The starting design was a 74-residue minibinder, modelled against a thioredoxin domain-containing protein from Umbelopsis, or possibly one domain of it. All structures and binding outcomes described here come from computation, not measurement.

Target sequence: MNTTIKELGGLEYVKGDPVTIGADTANKVVVVEFWATWCPPCRDSIPHISELAKKYRQKNVVVIGITNEQDGEKVKQFVQGQGSNMDYAVAIDRRGEANKAFMEATSTKSIPAAFILEHNKIIHHGHPMEPRFSDVLQAAAERAIPPPTALPLITDSREDLLKKSNKELRQILKERGISDKDCLEKTEFVDKIIATCSRIQYYA

Starting binder sequence: GIDVDEYKNQEYDVEEGKSMLSSYYYIDEENDNYVFVLYYYDDDTDDPENGDWYKVYVTYDEDGNLVDIKEEEE

Here is the predicted structure of the unmutated complex.
């Protein structure tokens, strides 16, 4: 029954780095929270949403607050006034595409309302303050692939690399997904590391 | 425990002209109680940003007995 969310357009970000839901999020857990500056229960939820965003910042989880309010200066001023209390990405739904994909698609009529996406599919929606929302998010975050970490360029001299153990040299290649099947002598490991790891950026 | 979806969907009686627009619950683990937080909007104004909102806390124990009702002023 859950439809995969395709590329959504029309989000204008007033805080945080823009994210294209659908196109940029297939390998992420996404929390989308619908809110408004005039909405007291939404205002009461802001610190909790920020705590969730902070809790999962080292996981592959993205948190986005979306409002249908079109007065961009009013929204920007509110978000600025919140400062670090509202510590997640915030966007205006300029074309109604997010509202259609989330609120309308689930027949959700009240705010605040939050949606959890895994592989661009809605796996849960509800009031963000409820324990079951937090429980579902925690389980999804544990399944999420961590953001890739840049591995350092190997700029050590040949002499310094030769001082390392074969185990250490193999680990450098293994971390980068490079085969060492053609390496027998230490010098072959070292020469391969220089050729493949000194100028090319790898991620793990 | 209680069926939180059943209790969440129960409307607290309100005067005409007020509507419950949002609700959620949390668990008071120290007392093993369920606390339902209900937000009501008084539609006497044309400006929802400056309209009258108020919050009601309805507390039930694990057996579904009403423990407390607390209204919070703005």
């Amino acid at each position: 029954m859950n439809t995969t969310i395709k590329e959504l357009g029309g989000l204008e970000y007033v805080k945080g780095d823009p994210v294209t839901i659908g196109a940029d999020t297939a390998n992420k857990v996404v929390v989308v929270e619908f809110w408004a500056t005039w909405c007291p229960p939404c205002r009461d939820s802001i610190p909790h949403i920020s705590e969730l965003a902070k809790k999962y910042r080292q996981k592959n989880v993205v948190v986005i607050g979306i409002t249908n309010e079109q007065d961009g200066e009013k929204v920007k001023q509110f978000v600025q006034g919140q400062g670090s209390n509202m510590d997640y990405a915030v966007a205006i739904d300029r074309r109604g595409e997010a509202n259609k994909a989330f609120m309308e698609a689930t027949s959700t009529k009240s705010i605040p309302a939050a949606f959890i996406l895994e592989h661009n599919k809605i796996i849960h929606h509800g009031h963000p303050m409820e324990p079951r929302f937090s429980d579902v998010l925690q389980a999804a975050a544990e399944r999420a692939i961590p953001p890739p970490t840049a591995l350092p360029l190997i700029t050590d001299s040949r002499e310094d690399l030769l001082k390392k153990s074969n185990k250490e040299l193999r680990q450098i290649l293994k971390e980068r997904g490079i085969s060492d099947k053609d390496c027998l002598e230490k010098t072959e490991f070292v020469d391969k590391i220089i050729a493949t790891c000194s100028r090319i950026q790898y991620y793990a | 425990g209680i069926d939180v979806d059943e209790y969440k969907n129960q409307e607290y009686d309100v005067e005409e002209g007020k509507s419950m627009l949002s609700s959620y619950y949390y668990i008071d683990e120290e007392n093993d109680n369920y606390v339902f937080v209900l937000y009501y909007y008084d539609d006497d104004t044309d400006d929802p940003e400056n309209g009258d909102w108020y919050k009601v806390y309805v507390t039930y124990d694990e057996d579904g007995n009403l423990v407390d009702i607390k209204e919070e002023e703005e």

The binder laid its strands across two neighbouring patches. At one, binder Ser22, Tyr39 and Trp53 met target Pro41, with Trp53 also covering Pro40 and the loop residue Glu49 resting against target Trp38. Beside these, target Asp44 took a hydrogen bond from Tyr39 and formed a salt bridge with Lys55. At the other patch, binder Tyr24 lay against target His127, Met129 and Glu130, and Tyr25 against Glu130 and Pro131. The binder's first helix added salt bridges from Asp5 to target Arg132 and from Lys8 to target Glu130.

## Candidate 1: D5Q, S22N

This pair of swaps was predicted to be deleterious. Gln5, lacking a charge, gave up the helix's salt bridge to target Arg132. On the first strand, Asn22 stayed against target Pro41 and added hydrogen bonds to Ser110, His127 and the Ile111 backbone. These apparently brought no net gain, though the cost could have come from either swap.

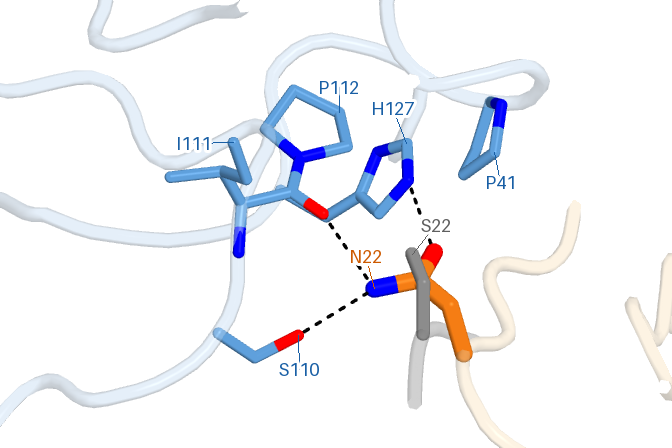
S22N is shown with the old side chain in gray, the new one in orange, and target Pro41, Ser110, Ile111, Pro112 and His127 in blue. The close-ups each come from a single predicted structure, whose polar contacts are dashed; the description keeps to bonds found in a majority of the models.

## Candidate 2: V4W, S22N

With V4W and S22N, the design was expected to be a weaker binder than the parent sequence. Val4 had only grazed target Arg132, and the larger Trp4 found no lasting partner. Asn22 again bonded to target His127 and the Ile111 backbone. Elsewhere, binder Tyr25 lost touch with target Glu130, and binder Asp5 came near that like charge. Asn22 was now common to both losses, which made it suspect.

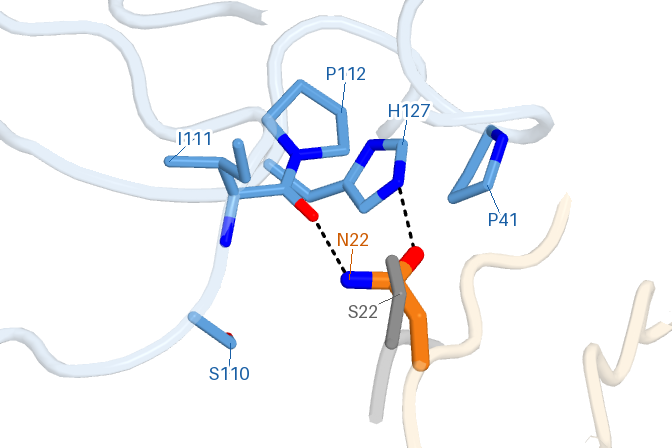
S22N is shown among target Pro41, Ser110, Ile111, Pro112 and His127.

## Candidate 3: K8Y, L21N, Y25L, E49K

These swaps together were inferior by the score. Tyr8 still leaned on target Glu130 but could not form a salt bridge, and Leu25 only brushed the Glu130 and Pro131 surface that the tyrosine ring had covered. Asn21 stayed marginal near target Ser110, and Lys49 kept the contact with target Trp38. The weakened hold around Glu130 was the likeliest cause.

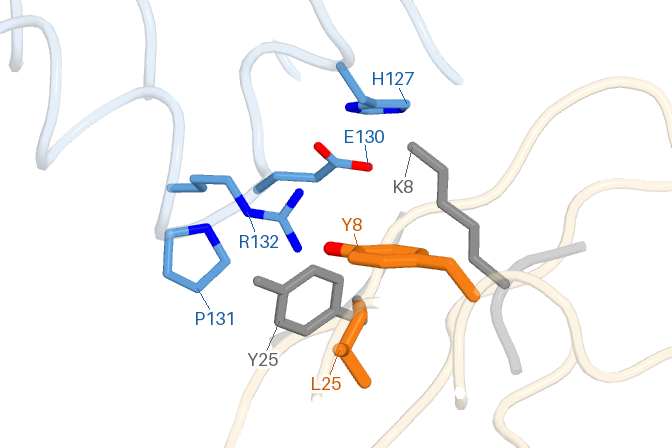
Y25L and K8Y are shown near target His127, Glu130, Pro131 and Arg132.

## Candidate 4: K8N

K8N alone was predicted to bind worse. The shorter, neutral Asn8 offered target Glu130 a hydrogen bond in place of lysine's salt bridge and side-chain contact. In this background, that seemed to cost more than was saved by removing a positive charge from beside target Arg132.

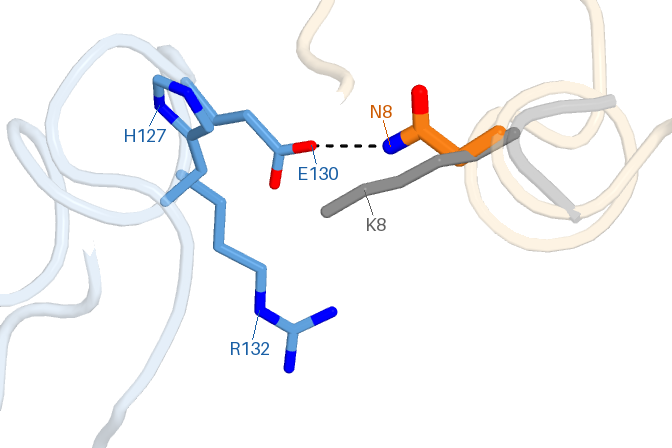
K8N is shown beside target His127, Glu130 and Arg132.

## Candidate 5: S22Q

The single swap S22Q was predicted to be deleterious. Gln22 kept target Pro41 and reached on to Ile111 and Pro112, touching both and hydrogen bonding to their backbone. The added contacts did not explain the loss. As with asparagine, one possibility was that a larger amide crowded the site or paid more to shed water than its bonds returned.

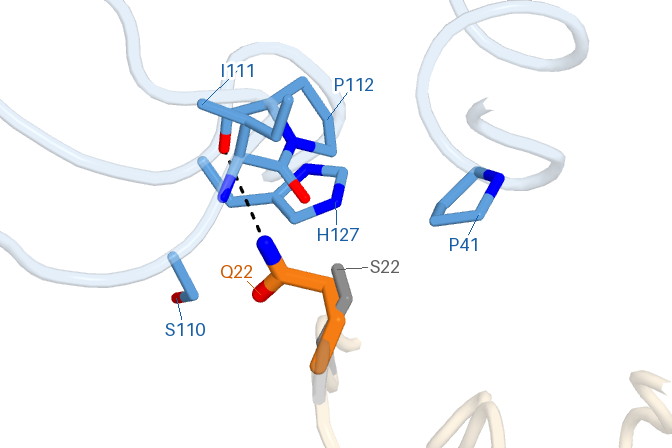
S22Q is shown with target Pro41, Ser110, Ile111, Pro112 and His127.

## Candidate 6: K8N, L21F, Y39W, G51A

This combination was superior by the score and became the parent sequence. Where Leu21 had skimmed target Ser110, Phe21 nestled against Trp38, Pro41 and Ile111 and made a backbone hydrogen bond to Ser110. On the second strand, Trp39 traded tyrosine's hydrogen bond to target Asp44 for broader contact with Pro40, Pro41 and Asp44. Neither Asn8 nor the loop residue Ala51 held the target steadily in this model.

Aromatic faces sit well against proline rings, so fuller coverage of the proline patch was a plausible source of the gain, although no one swap could be credited. K8N was carried forward despite having lost on its own.

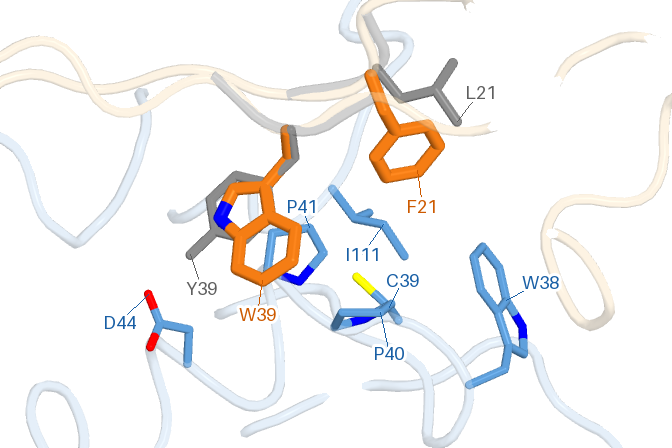
Y39W and L21F are shown against target Trp38, Cys39, Pro40, Pro41, Asp44 and Ile111.

## Candidate 7: F21L, Y24H, E49K, K55L

The design with these swaps was expected to be a weaker binder. Leu21 kept the backbone bond to target Ser110 but surrendered the ring's contacts. His24 retained tyrosine's partners and added a hydrogen bond to target His127, while Lys49 stayed on target Trp38. On the third strand, Leu55 abandoned the salt bridge to target Asp44, and binder Trp39 lost that residue too. Leaving Asp44 unattended may have contributed.

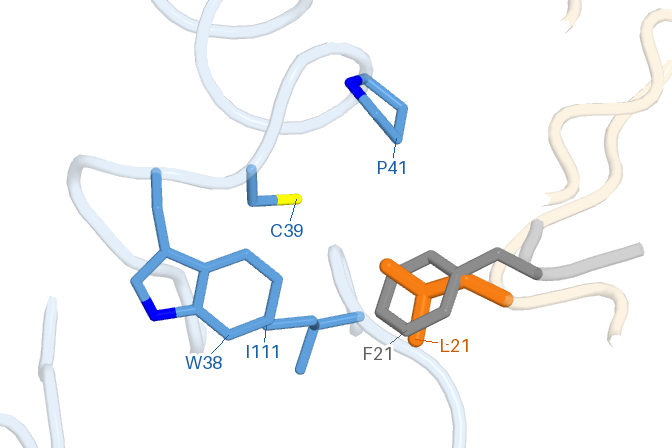
F21L is shown near target Trp38, Cys39, Pro41 and Ile111.

## Candidate 8: I69V

I69V was predicted to be neutral and was not kept. Neither side chain at this fourth-strand position had a persistent contact with the target, so trimming a methyl group presumably left the interface alone.

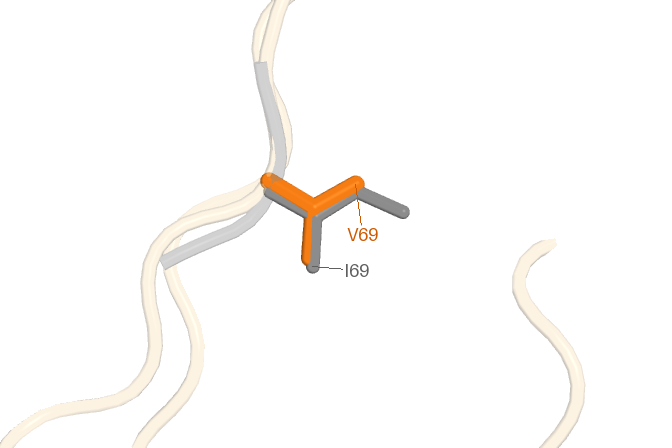
I69V is shown with no target residue close enough to be drawn.

## Candidate 9: Y26V

Y26V was predicted to be beneficial and was carried forward. Tyr26 had only skirted target Pro131, and Val26 was similarly light on Met129 and Pro131. Its neighbour, binder Tyr25, gained contact with target Arg132. The benefit may therefore have been indirect: valine favors strand geometry and could have helped seat this stretch of the binder.

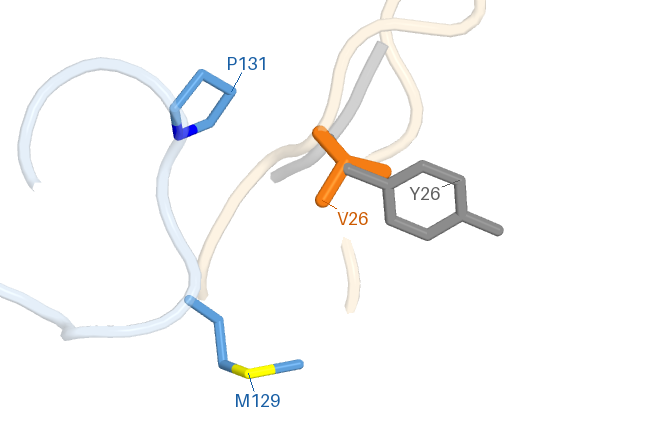
Y26V is shown near target Met129 and Pro131.

## Candidate 10: S22A, Y24W, P48D, K55L

This set was predicted to bind far worse. The complex could not be modelled with confidence, so the new contacts were unknown. In the parent sequence, Ser22 had lightly met the target around Pro41 and His127, Tyr24 had covered His127, Met129 and Glu130, Pro48 had rested on Trp38, and Lys55 had paired with Asp44. Disturbing both patches at once may have been too much.

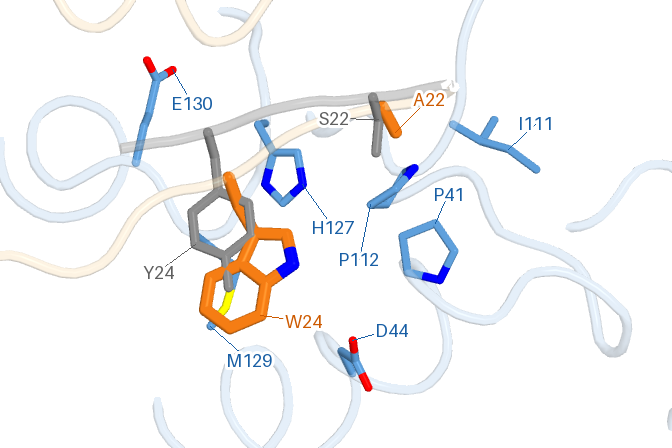
Y24W and S22A are shown with target Pro41, Asp44, Ile111, Pro112, His127, Met129 and Glu130.

## Candidate 11: D5S, N8T, I27R, K55E

By the score, these swaps were far inferior to the parent sequence. Ser5 lost the salt bridge to target Arg132, and Thr8 lost the hydrogen bond that Asn8 by now made to target Glu130. Arg27 loosened isoleucine's contact with target Pro131, while binder Tyr25 slipped off Pro131 and Arg132. Glu55 placed a negative charge beside target Asp44, turning attraction into likely repulsion. A new contact between binder Glu74 and target Pro40 evidently did not compensate.

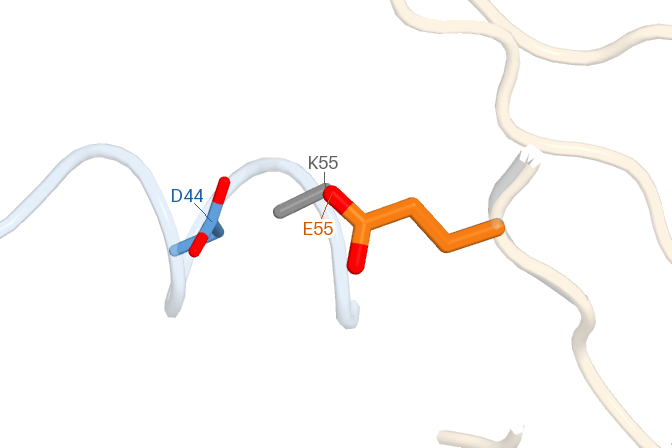
K55E is shown beside target Asp44.

## Candidate 12: Y25H, L38K

Y25H with L38K was predicted to bind better, and both entered the parent sequence. His25 stayed against target Glu130 and Pro131 and now hydrogen bonded to Glu130 through both backbone and side chain. Binder Ser22 settled against target Pro41 and bonded to His127, although binder Asp5 lost its salt bridge to Arg132.

Position 38, on the second strand, did not engage the target before or after. That pointed to histidine, a compact ring able to donate a hydrogen bond to a carboxylate, but an indirect effect of Lys38 could not be excluded.

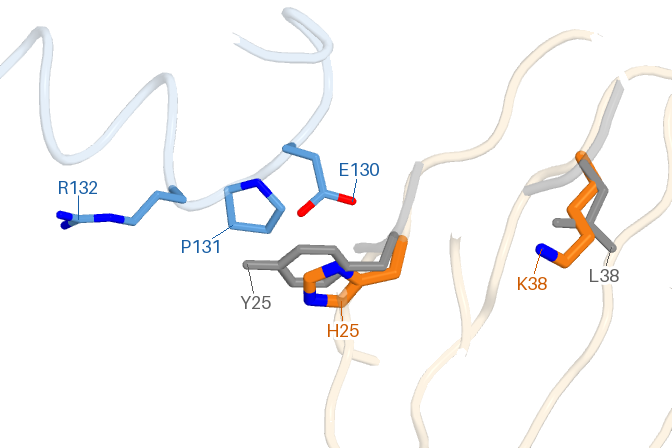
Y25H and L38K are shown with target Glu130, Pro131 and Arg132.

## Candidate 13: F21Y, S22L, S23D, H25F

These first-strand swaps were expected to give a much weaker binder. Tyr21 bonded to the target's Ile111 backbone but left Trp38, as did binder Trp53. Leu22 shifted from target Pro41 to Pro112 and could not hydrogen bond to His127. Asp23 brought an acid to the fringe of target Glu130, while Phe25 kept only Pro131. With Asn8's bond also gone, the loss of polar partners for Glu130 was a plausible major cost.

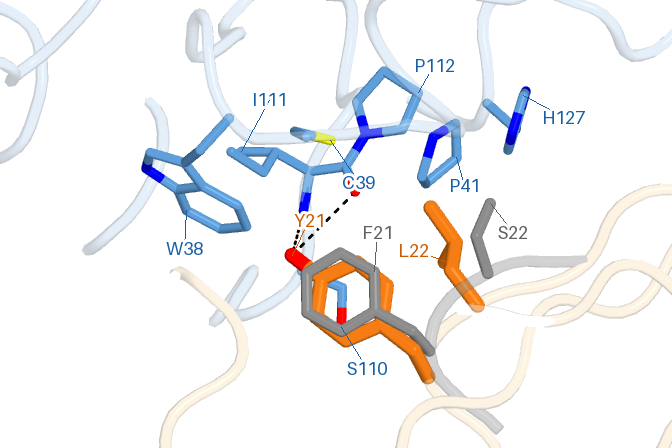
F21Y and S22L are shown among target Trp38, Cys39, Pro41, Ser110, Ile111, Pro112 and His127.

## Candidate 14: F21N

On its own, F21N was predicted to be neutral, and Phe21 stayed. Asn21 gave up the ring's contacts with target Trp38, Pro41 and Ile111, but hydrogen bonded to the Ile111 backbone and, through its own backbone, to Ser110. Binder Ser22 lost Pro41 and His127, and binder Trp53 lost Trp38. Polar bonds could apparently stand in for nonpolar contact here, which cautioned against crediting candidate 6 to phenylalanine alone.

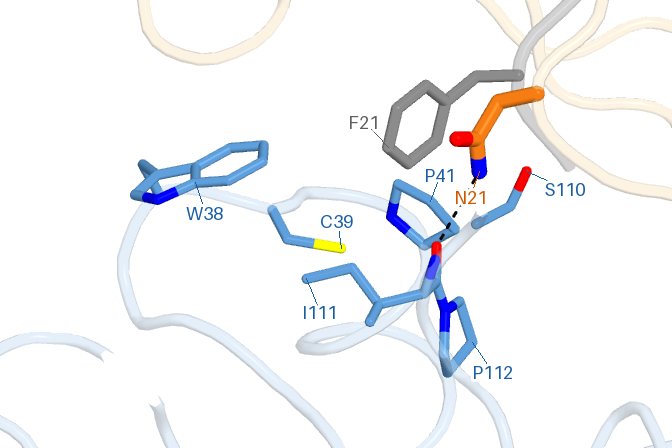
F21N is shown with target Trp38, Cys39, Pro41, Ser110, Ile111 and Pro112.

## Candidate 15: N8Y, F21I, E49D, K55L

This group was predicted to be strongly deleterious. Tyr8 kept a hydrogen bond to target Glu130 and also lay against it, but Ile21 provided neither phenylalanine's coverage nor asparagine's bonds. Asp49 left target Trp38 for a salt bridge with target Lys74. Leu55 again dropped Asp44, as did binder Trp39. Much of the grip around the proline patch was thus lost, which probably mattered most.

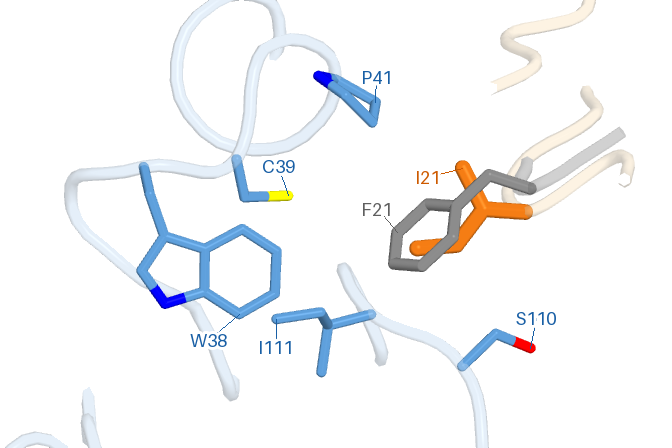
F21I is shown near target Trp38, Cys39, Pro41, Ser110 and Ile111.

## Candidate 16: N8K, E49D

N8K with E49D was inferior by the score. Lys8 restored the salt bridge to target Glu130, and Asp49 again paired with target Lys74. However, the shorter acid no longer touched target Trp38, and binder His25 lost target Pro131. Exposed salt bridges may have been worth less than those ring contacts. Since lysine had earlier outscored asparagine at position 8, E49D was the stronger suspect, though the background had changed.

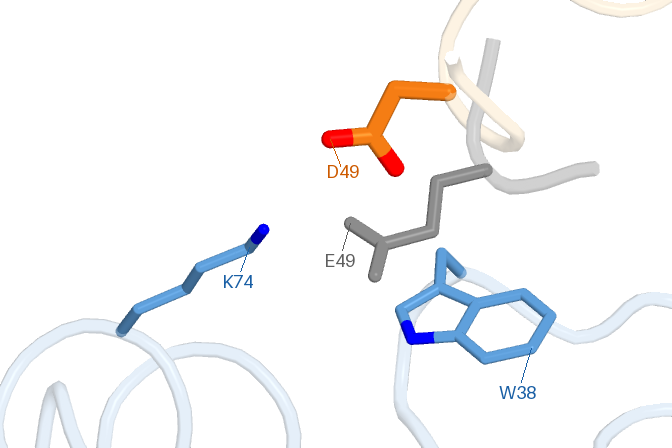
E49D is shown with target Trp38 and Lys74.

## Candidate 17: P48E, K55A

With P48E and K55A, the design was predicted to bind worse. Glu48 met target Trp38 more fully than proline had, but Ala55 had neither the reach nor the charge for target Asp44. Binder Tyr24 picked up a hydrogen bond to Asp44, while Ser22 lost target Pro41 and His127. The missing salt bridge was a likely cost, and removing proline may also have loosened the loop.

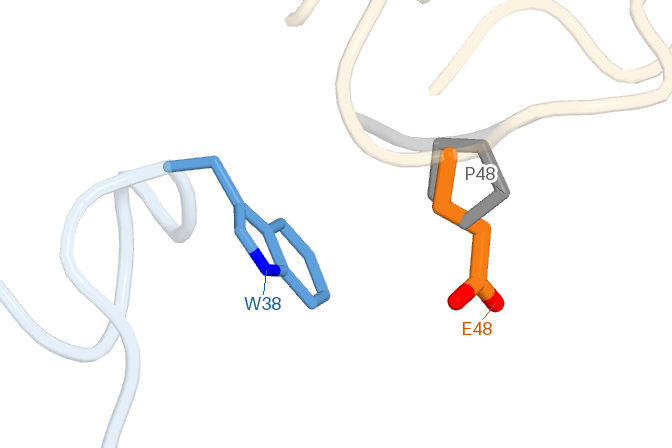
P48E is shown beside target Trp38.

## The resulting design

The best design was candidate 12, carrying K8N, L21F, Y25H, Y26V, L38K, Y39W and G51A. It was predicted to bind far better than the starting design, and its interface was modelled with confidence.

Final binder sequence: GIDVDEYNNQEYDVEEGKSMFSSYHVIDEENDNYVFVKWYYDDDTDDPENADWYKVYVTYDEDGNLVDIKEEEE

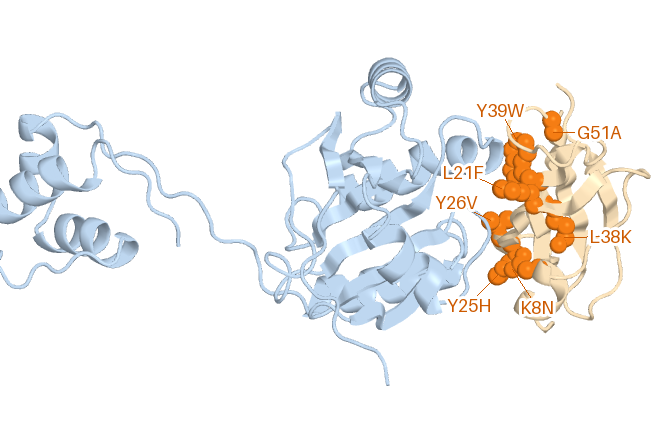
The whole final complex is shown with the target in pale blue, the binder in pale orange, and side chains that differ from the start as orange spheres.

## What the target wants

The predictions favored aromatic cover over target Trp38, Pro40 and Pro41, supplied by binder Trp39, Trp53 and Phe21. Asparagine served about equally at position 21, whereas leucine, isoleucine and tyrosine returned or appeared there only in losing combinations once phenylalanine was in place. They also favored Glu49 against Trp38 and a positive Lys55 facing target Asp44. Every candidate that replaced either residue lost, although neither was changed alone.

Along target His127 to Pro131, the preferred arrangement was a small Ser22, an aromatic Tyr24, a hydrogen-bonding His25 and valine in place of tyrosine at 26. Position 8 appeared to need a partner for Glu130: lysine did better in the starting design, while asparagine served in the best one.

The predictions argued against enlarging Ser22, putting a purely nonpolar side chain at 25, placing an acid beside Asp44, or trading the Trp38 contact for a salt bridge to target Lys74. Extra hydrogen bonds and salt bridges were not, by themselves, a reliable sign of better predicted binding.